# Mutating an antibody Fv against a CHAT domain-containing protein

The starting design was an antibody Fv set against a helical surface of a CHAT domain-containing protein from Nostoc sphaeroides. All structures were modelled, and every statement about binding came from a prediction for the interface, not a measurement.

Target: MEGKQKQTDYMSKEYRNFKIALAIAQEIKDRQLEANALASLGSAYSSLEDYPKAIDYQEQSLAIALRVDSSVKTAEILTIYTFYQF

Starting Fv: VH: QVQLQESGAEVMKPGASVKISCKATGYTFTSYFMEWVKQRPGHGLEWIGEIYPGDGSTYYNEKFKGKATFTADTSSNTAYMQLSSLTSEDSAVYYCARDFQGFDYWGQGTTLTVSS VL: DIELTQSPATLSVTPGDSVSLSCRASQSIDDYLHWYQQKSHESPRLLIKYASTLESGIPSRFSGSGSGTDFTLSINSVETEDFGMYFCQQDKDYPFTFGGGTKLEIK

Modelled complex:
């Protein structure tokens, strides 16, 4: 059915946009935007079942989130991990 | 200064393979797509495909699948395109170009001549 | 594949004239349309991105308009350095495609 082929093409264009957003974030040194773009790339590659890339992008996102060192962000990360470990 | 420097002109025989290089300087190589474009007189500009050096992801125009293979070496900031099983139809100028929101920087072009 | 049709194929003008070049897409590409200039023996140069946004360093006599399927590149008061080939290109969908080009030449 045509929907599957169009879905795959859309997903290719979608993570292309996240890579552009990542480049912008890196040029303007916006670490929050950078972490968000990396997380979005991780989700996009997980949807494509490319789990090695998905994990790599999610780990990069987490590394940046931890370096931004916000007590709110640190608490959010720990809450998310605790809540979803099960 | 963003610059894309391509390898020099090539003269090849039919059936051979060639590898064209595109060395990037002046920007973060891993953060931008690299595009490859073919130009022949009478056929205009044809998009061959792209590579994202940051994770090695590629996308090929269906017309060039099996003909072109993209790689990137992040230690030398160089993208490569290999063309296999050359025929006279592969004689063209080949460009690399950075894509950021349009193809904003282009290599100088590599002329490939395939003749017997 | 999305076909881009440029017209006219050749446009002959005198410096100082104002001109418009057309690019028409076979299906809607929203504003994912970019314009390039290519002078003889040179690489293409990006002029306009996303149909209407002027690229940095490009003279303000260049402008772009349109969305969907019909796009126009305009040059207000053509200068001698403007003669050459002009291409439109879409990146809405894979594969990315170029128009056949318009040659701008001196009358």

Numbering runs sequentially along each chain. Antibody residues carry VH or VL, and unprefixed residues belong to the target.

VH Glu35, VH Glu50 and VH Asp99 formed salt bridges with Arg16, while VH Phe33 and VL Phe96 lay against it. CDR-H2 gathered around Lys19, CDR-L3 met Ser12 and Lys13, and CDR-H1 and CDR-H3 covered the stretch from Ala23 to Glu27. Each mutant was compared with the parent sequence, the best design up to that point.

## VH Phe33→Glu

VH Phe33, in CDR-H1, had rested against Arg16 and Lys19. With glutamate there, predicted affinity was far lower than for the parent sequence. No reliable pose emerged. Although the new charge complemented both target residues, it apparently could not replace an aromatic face against their long side chains.

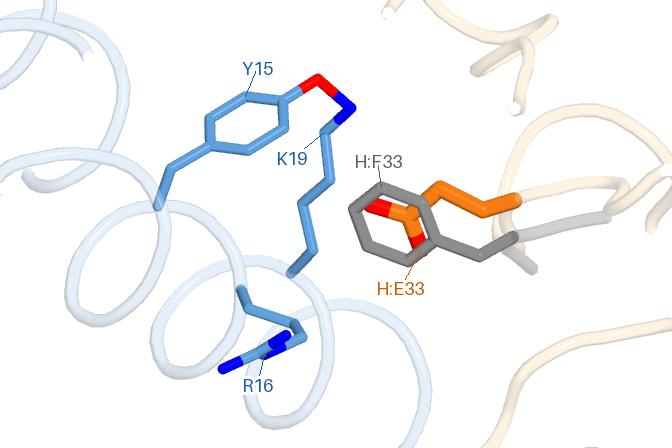
VH Phe33→Glu beside Tyr15, Arg16 and Lys19, with the old side chain gray, the new one orange and target residues blue. Throughout, dashed lines are the polar contacts of just the one model drawn; the discussion ignores those that don't recur across predictions.

## VL Tyr94→Asn

VL Tyr94, in CDR-L3, had leaned on Ser12 and Lys13. Through this mutation, modelled affinity fell sharply. The complex could not be placed with confidence, perhaps because a small amide covered too little of the helix.

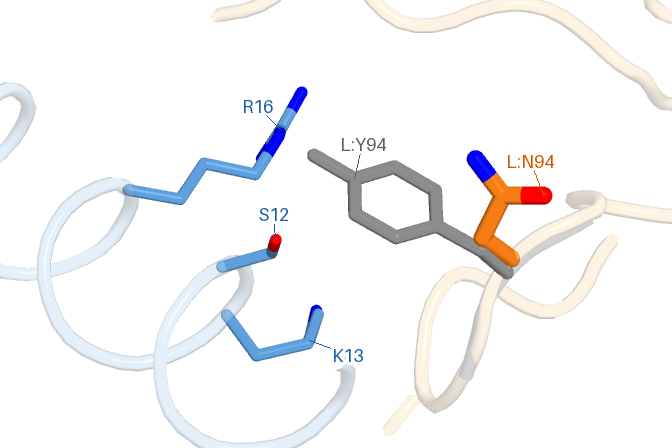
VL Tyr94→Asn, overlaid on the parent pose, with Ser12, Lys13 and Arg16.

## VH Tyr52→Leu, Asp55→Glu and Ser57→Asp

In CDR-H2, VH Tyr52 had packed against Lys19. VH Asp55 had formed a salt bridge with Lys19, hydrogen-bonded to Tyr45 and Tyr57, and touched Lys53. VH Ser57 had hydrogen-bonded to Lys19 and Tyr45.

Once all three were replaced, the Fv was predicted to bind more loosely. VH Leu52 still touched Lys19, and VH Glu55 kept its salt bridge and bonded to Tyr15 and Tyr57. VH Asp57 reached Met11, Tyr15 and Lys53. Losing the bonds to Tyr45 may have outweighed these gains, though no mutation was isolated.

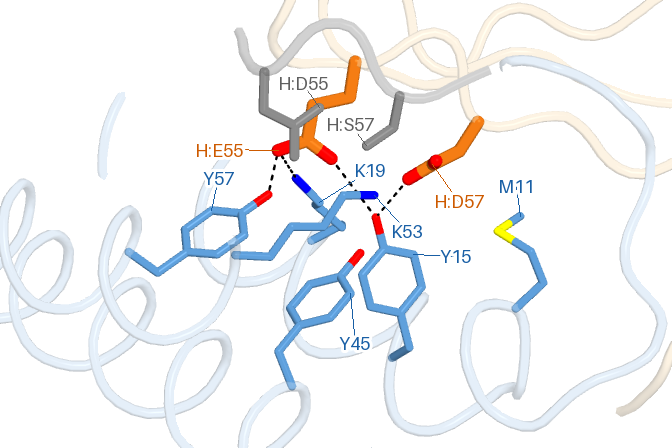
VH Asp55→Glu and Ser57→Asp with Met11, Tyr15, Lys19, Tyr45, Lys53 and Tyr57.

## VH Tyr32→Arg, Tyr52→Asp and Ser57→Ala

VH Tyr32 had touched Ala23 and hydrogen-bonded to Glu27, while VH Tyr52 and VH Ser57 had flanked Lys19. This mutant was expected to bind less strongly. Its pose was uncertain, and removing two rings and a serine hydroxyl together left the cause unassigned.

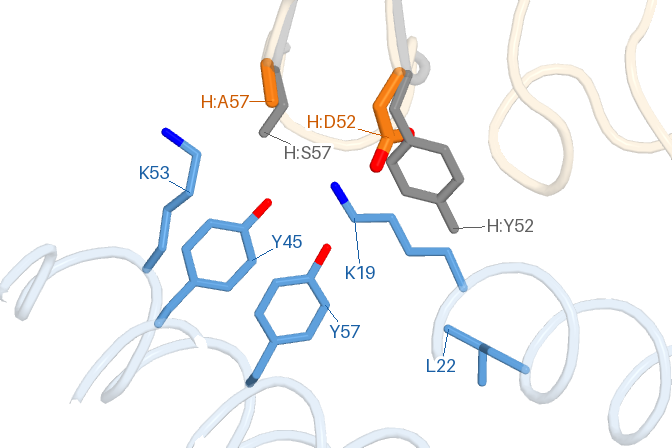
VH Ser57→Ala and Tyr52→Asp, overlaid on the parent pose, with Lys19, Leu22, Tyr45, Lys53 and Tyr57.

## VH Tyr32→Val and VL Tyr94→Asn

These tyrosines had held opposite ends of the site, VH Tyr32 at Ala23 and Glu27, and VL Tyr94 at Ser12 and Lys13. Computed affinity decreased steeply after their replacement, and no dependable pose was found. VL Asn94 alone had done similar damage, so little could be learned about the valine.

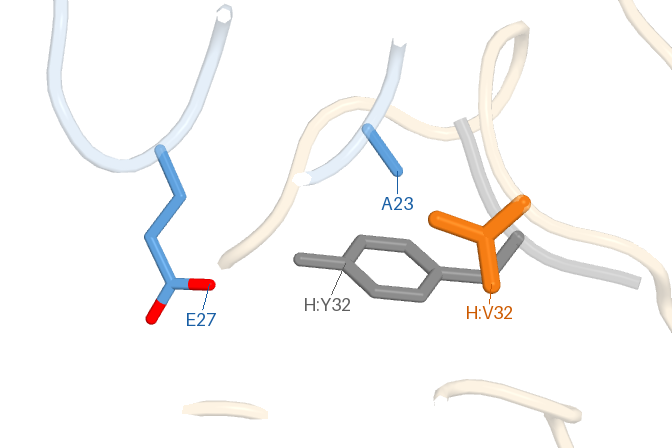
VH Tyr32→Val with Ala23 and Glu27.

## VL Tyr32→Glu

VL Tyr32, in CDR-L1, had made no stable contact with the target. As a result of the mutation, predicted affinity was gained, and the mutant became the parent sequence. VL Glu32 formed a salt bridge with Lys13, and the backbone of VL Lys92 bonded to the same lysine. The acid probably helped by pairing with a nearby charge without sacrificing an existing contact.

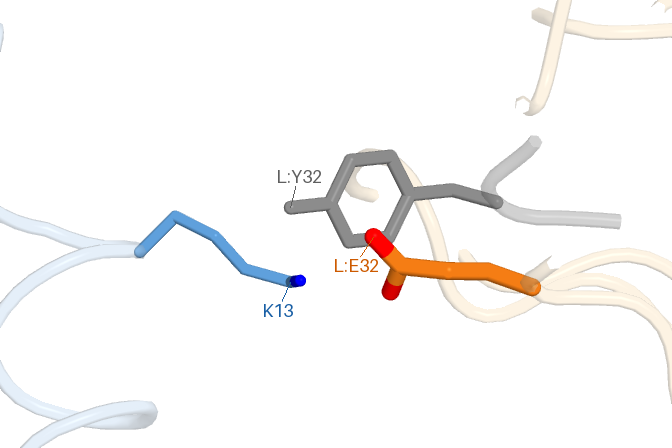
VL Tyr32→Glu with Lys13.

## VH Tyr52→Trp and Asp55→Ser

Both original residues had engaged Lys19, with VH Asp55 also reaching Tyr45, Lys53 and Tyr57. The mutant's predicted affinity was much lower, and its placement was unresolved. Serine could not supply the salt bridge, and tryptophan may have crowded the loop. Either could have been responsible.

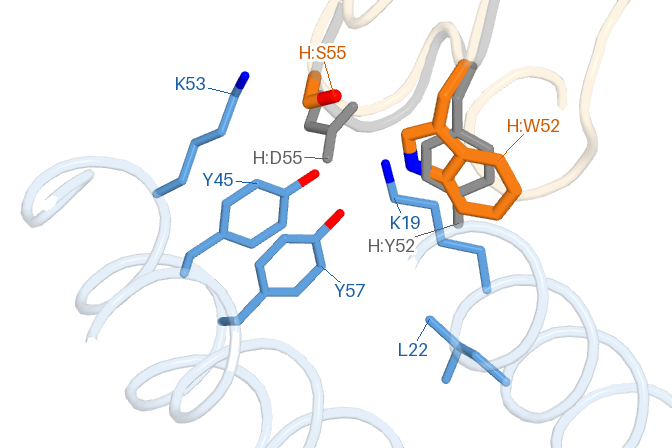
VH Asp55→Ser and Tyr52→Trp, overlaid on the parent pose, with Lys19, Leu22, Tyr45, Lys53 and Tyr57.

## VH Ser57→Lys, VL Asp91→Glu and VL Tyr94→Trp

VH Ser57 had bonded to Lys19 and Tyr45, and VL Asp91 to Lys13 through a backbone hydrogen bond. VL Tyr94 had by now settled against Lys13 and Arg16. With these mutations, modelled affinity fell heavily. No trustworthy pose remained. A lysine near Lys19 and Lys53 was a plausible source of repulsion, but it was not tested alone.

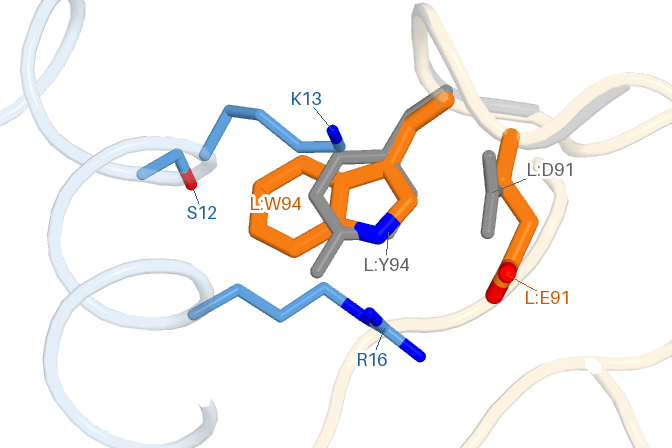
VL Tyr94→Trp and Asp91→Glu, overlaid on the parent pose, with Ser12, Lys13 and Arg16.

## VH Phe29→Tyr and Phe100→Leu

VH Phe29 had lacked a lasting target contact, while VH Phe100, in CDR-H3, had lain across Ala23, Ile24 and Glu27. Once both were changed, the Fv was predicted to bind more tightly, and both mutations were carried forward.

VH Tyr29 stayed off the target, and VH Leu100 nestled against Ile20 and Ala23. VH Tyr32 lost its Ala23 contact and Glu27 hydrogen bond, and the VL Lys92 bond disappeared. Leucine may have fitted the aliphatic patch better, although an indirect contribution from VH Tyr29 could not be excluded.

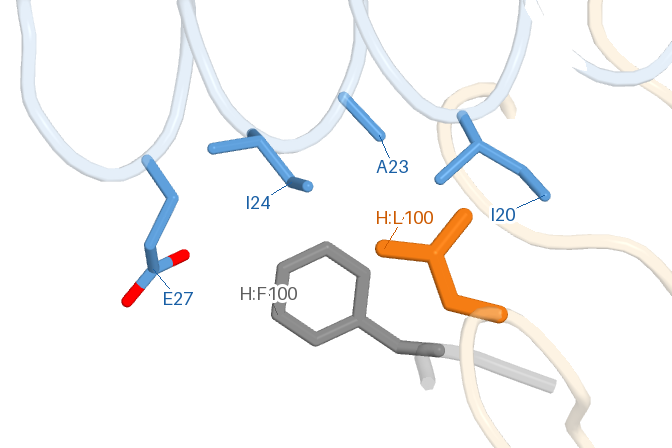
VH Phe100→Leu with Ile20, Ala23, Ile24 and Glu27.

## VH Phe33→Glu, VH Glu50→Gln and VL Tyr94→Trp

VH Phe33 had covered Arg16 and Lys19, VH Glu50 had paired with Arg16, and VL Tyr94 had only grazed Ser12 and Arg16. This mutant was expected to bind far less strongly.

The pose shifted. VH Glu33 paired with Lys19 and VL Trp94 touched Met11 and Ser12, but VH Gln50 had no steady partner. The salt bridges from VH Glu35 to Arg16 and from VH Asp55 to Lys19 also broke. Disruption around these two basic residues probably explained the loss.

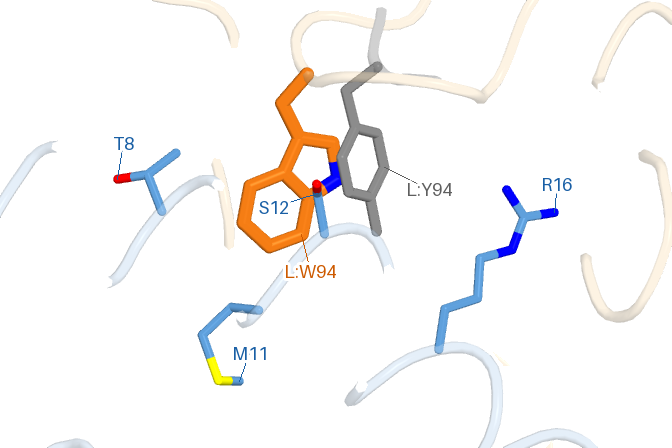
VL Tyr94→Trp with Thr8, Met11, Ser12 and Arg16.

## VL Phe96→Met

VL Phe96, in CDR-L3, had packed against Arg16. Predicted affinity was roughly maintained with methionine, and the parent sequence stayed unchanged. VL Met96 kept the contact, and VH Gln101 newly touched Ile20. A flexible nonpolar chain seemed as suitable here as a ring.

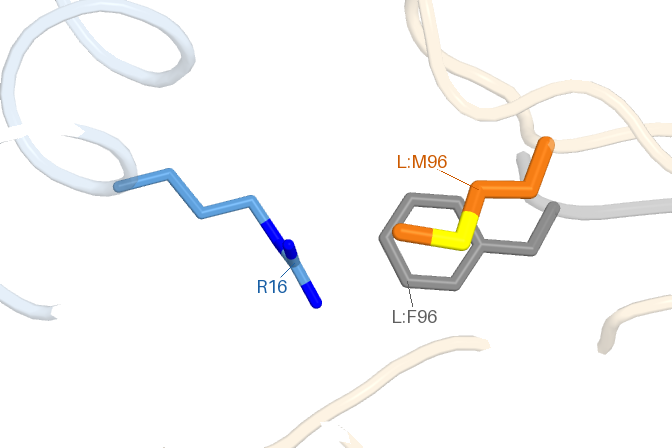
VL Phe96→Met with Arg16.

## VH Tyr52→Asn

VH Tyr52 had lain alongside Lys19. Much of the modelled affinity was lost through this single mutation. VH Asn52 still touched Lys19 and added a hydrogen bond to Tyr15. However, VH Ser57 lost its bond to Lys19, VH Asp55 its contact with Lys53, and VH Ser31 its bond to Gln26. The tyrosine had probably helped position the surrounding loop.

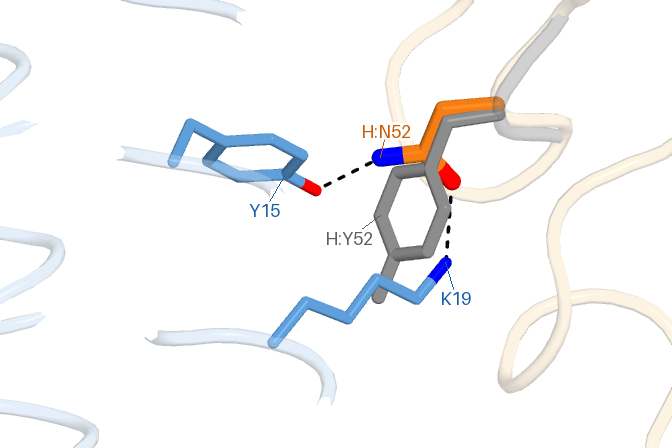
VH Tyr52→Asn with Tyr15 and Lys19, the parent Fv overlaid on the new pose.

## VL Glu32→Tyr

By this stage VL Glu32 only brushed Lys13. With the original tyrosine restored, predicted affinity was similar, and the parent sequence kept its glutamate. VL Tyr32 again found no stable partner, suggesting that the earlier benefit of the acid depended on the rest of the interface.

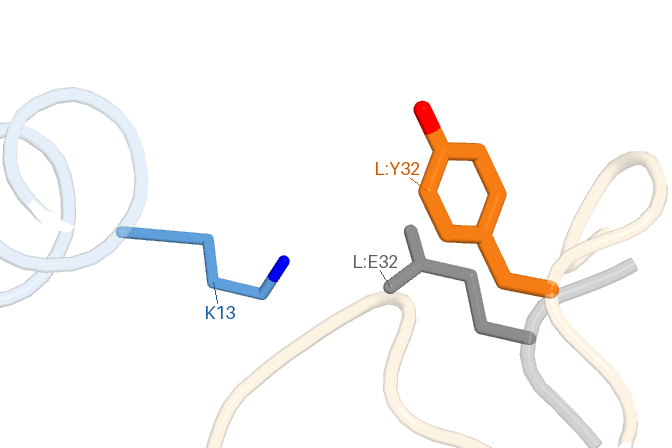
VL Glu32→Tyr with Lys13.

## VL Tyr94→Trp

VL Tyr94 had been in light contact with Ser12 and Arg16. With tryptophan alone, computed affinity held about steady, and the mutation was not kept. VL Trp94 spread over Ser12, Lys13 and Arg16, and the VL Lys92 backbone bond to Lys13 returned. Either large aromatic seemed adequate, so the losses in earlier mutants containing VL Trp94 probably involved their other mutations.

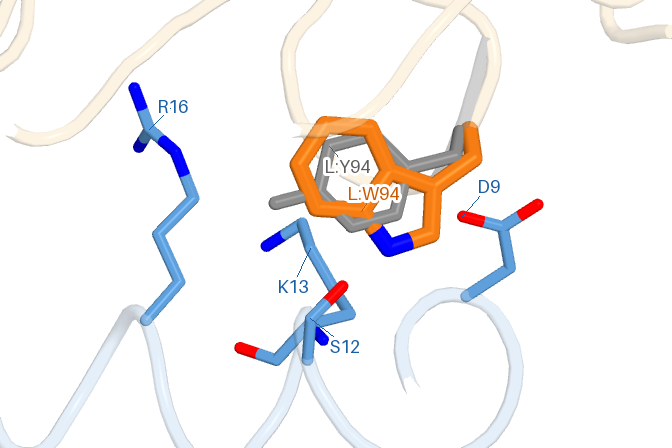
VL Tyr94→Trp with Asp9, Ser12, Lys13 and Arg16, the parent Fv overlaid on the new pose.

## VL Asp31→Ser, Pro95→Leu and Phe96→Met

Of these residues, only VL Phe96 had steadily touched the target, at Arg16. Once all three were replaced, the Fv was predicted to bind more tightly, and this mutant became the parent sequence.

VL Ser31 and VL Leu95 made no lasting contacts, and VL Met96 merely skimmed Arg16. VL Tyr94 now packed against Arg16, while VH Ser31 lost its bond to Gln26. The contacts did not clearly explain the gain. Methionine alone had been neutral, and replacing the proline may have let CDR-L3 settle differently.

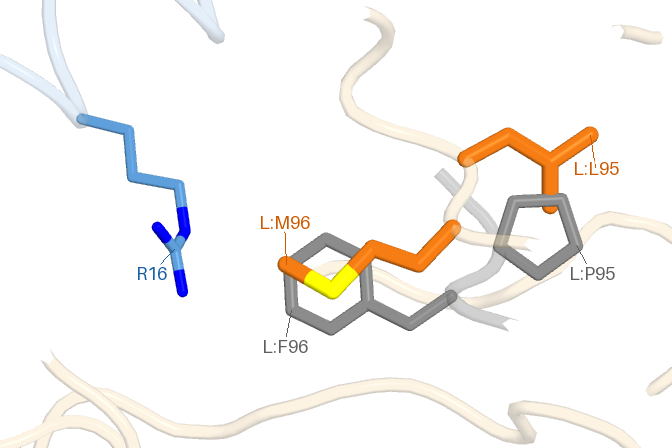
VL Phe96→Met and Pro95→Leu with Arg16.

## VH Glu50→Asp, Asp55→Trp and Ser57→Pro

VH Glu50 had paired with Arg16, while VH Asp55 and VH Ser57 had held Lys19. This mutant was expected to bind much less strongly, and it yielded no credible pose. A shortened acid, a bulky ring replacing a charge, and a backbone-restricting proline could each have disturbed CDR-H2.

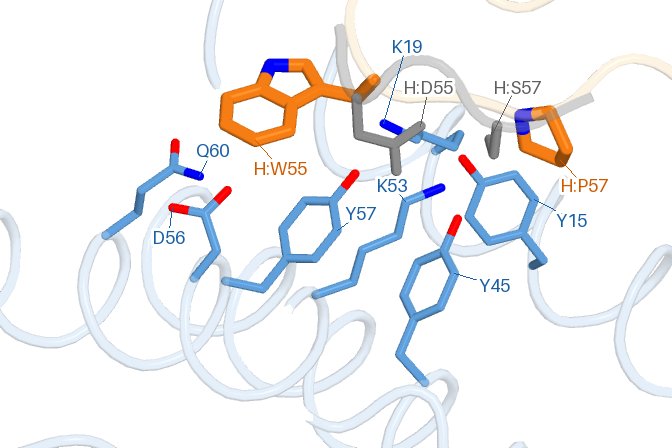
VH Asp55→Trp and Ser57→Pro with Tyr15, Lys19, Tyr45, Lys53, Asp56, Tyr57 and Gln60.

## VH Phe33→Gln, VH Ser57→Asp and VL Tyr94→Arg

VH Phe33 had covered Arg16 and Lys19, VH Ser57 had bonded to Lys19, and VL Tyr94 had spanned Ser12, Lys13 and Arg16. Following these mutations, predicted affinity decreased greatly.

VH Asp57 formed salt bridges with Lys19 and Lys53 and hydrogen bonds with Tyr15 and Tyr45. However, VH Gln33 touched only Arg16, and VH Leu100 left Ala23. VL Arg94 bonded to Ser12 but brought its positive charge close to Arg16. Repulsion and the loss of two aromatic rings probably outweighed the new polar contacts.

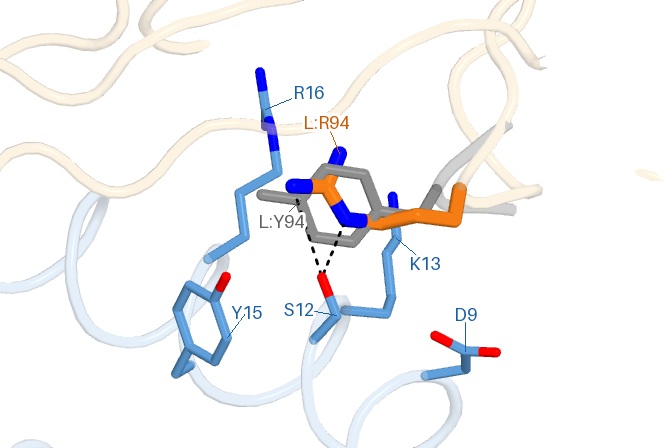
VL Tyr94→Arg with Asp9, Ser12, Lys13, Tyr15 and Arg16.

## The resulting Fv

The best design carried VH Phe29→Tyr and Phe100→Leu, together with VL Asp31→Ser, Tyr32→Glu, Pro95→Leu and Phe96→Met. Its interface was confidently modelled, and its predicted binding was far stronger than that of the starting design.

Final Fv: VH: QVQLQESGAEVMKPGASVKISCKATGYTYTSYFMEWVKQRPGHGLEWIGEIYPGDGSTYYNEKFKGKATFTADTSSNTAYMQLSSLTSEDSAVYYCARDLQGFDYWGQGTTLTVSS VL: DIELTQSPATLSVTPGDSVSLSCRASQSIDSELHWYQQKSHESPRLLIKYASTLESGIPSRFSGSGSGTDFTLSINSVETEDFGMYFCQQDKDYLMTFGGGTKLEIK

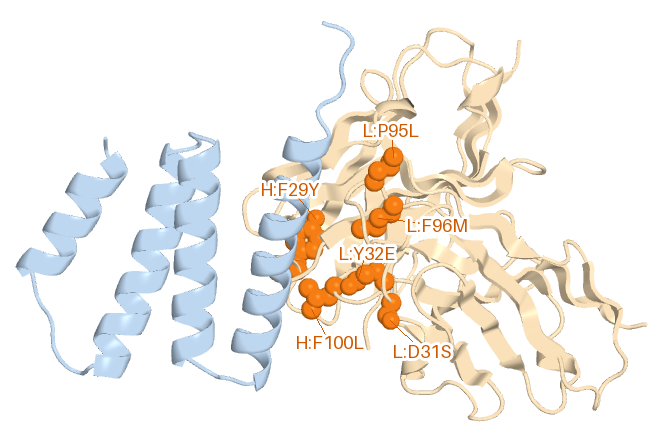
The whole final complex, with the target pale blue, the Fv pale orange and side chains that differ from the start as orange spheres.

## What the predictions favored

The predictions favored surrounding Arg16 and Lys19 with both acids and aromatic rings. VH Glu35, VH Glu50 and VH Asp99 paired with Arg16. VH Asp55 paired with Lys19 and bonded to Tyr45 and Tyr57, with the small hydroxyl side chain of VH Ser57 also holding Lys19. These polar residues were always retained, though none was mutated alone.

Single mutants gave the clearest support for VH Phe33, VH Tyr52 and a large aromatic at VL position 94, either tyrosine or tryptophan. Leucine at VH position 100 appeared to suit Ile20 and Ala23, and VL position 96 accepted phenylalanine or methionine. Near Lys13, the backbone bond involving VL Asp91 persisted, while an acid at VL position 32 helped in only one background.

The predictions disfavored trading the central aromatics for smaller polar residues, even when new hydrogen bonds or salt bridges appeared. Every mutant that rebuilt CDR-H2 or added a positive charge beside the target's basic residues also fared worse, although the charges were only tried in combination with other mutations.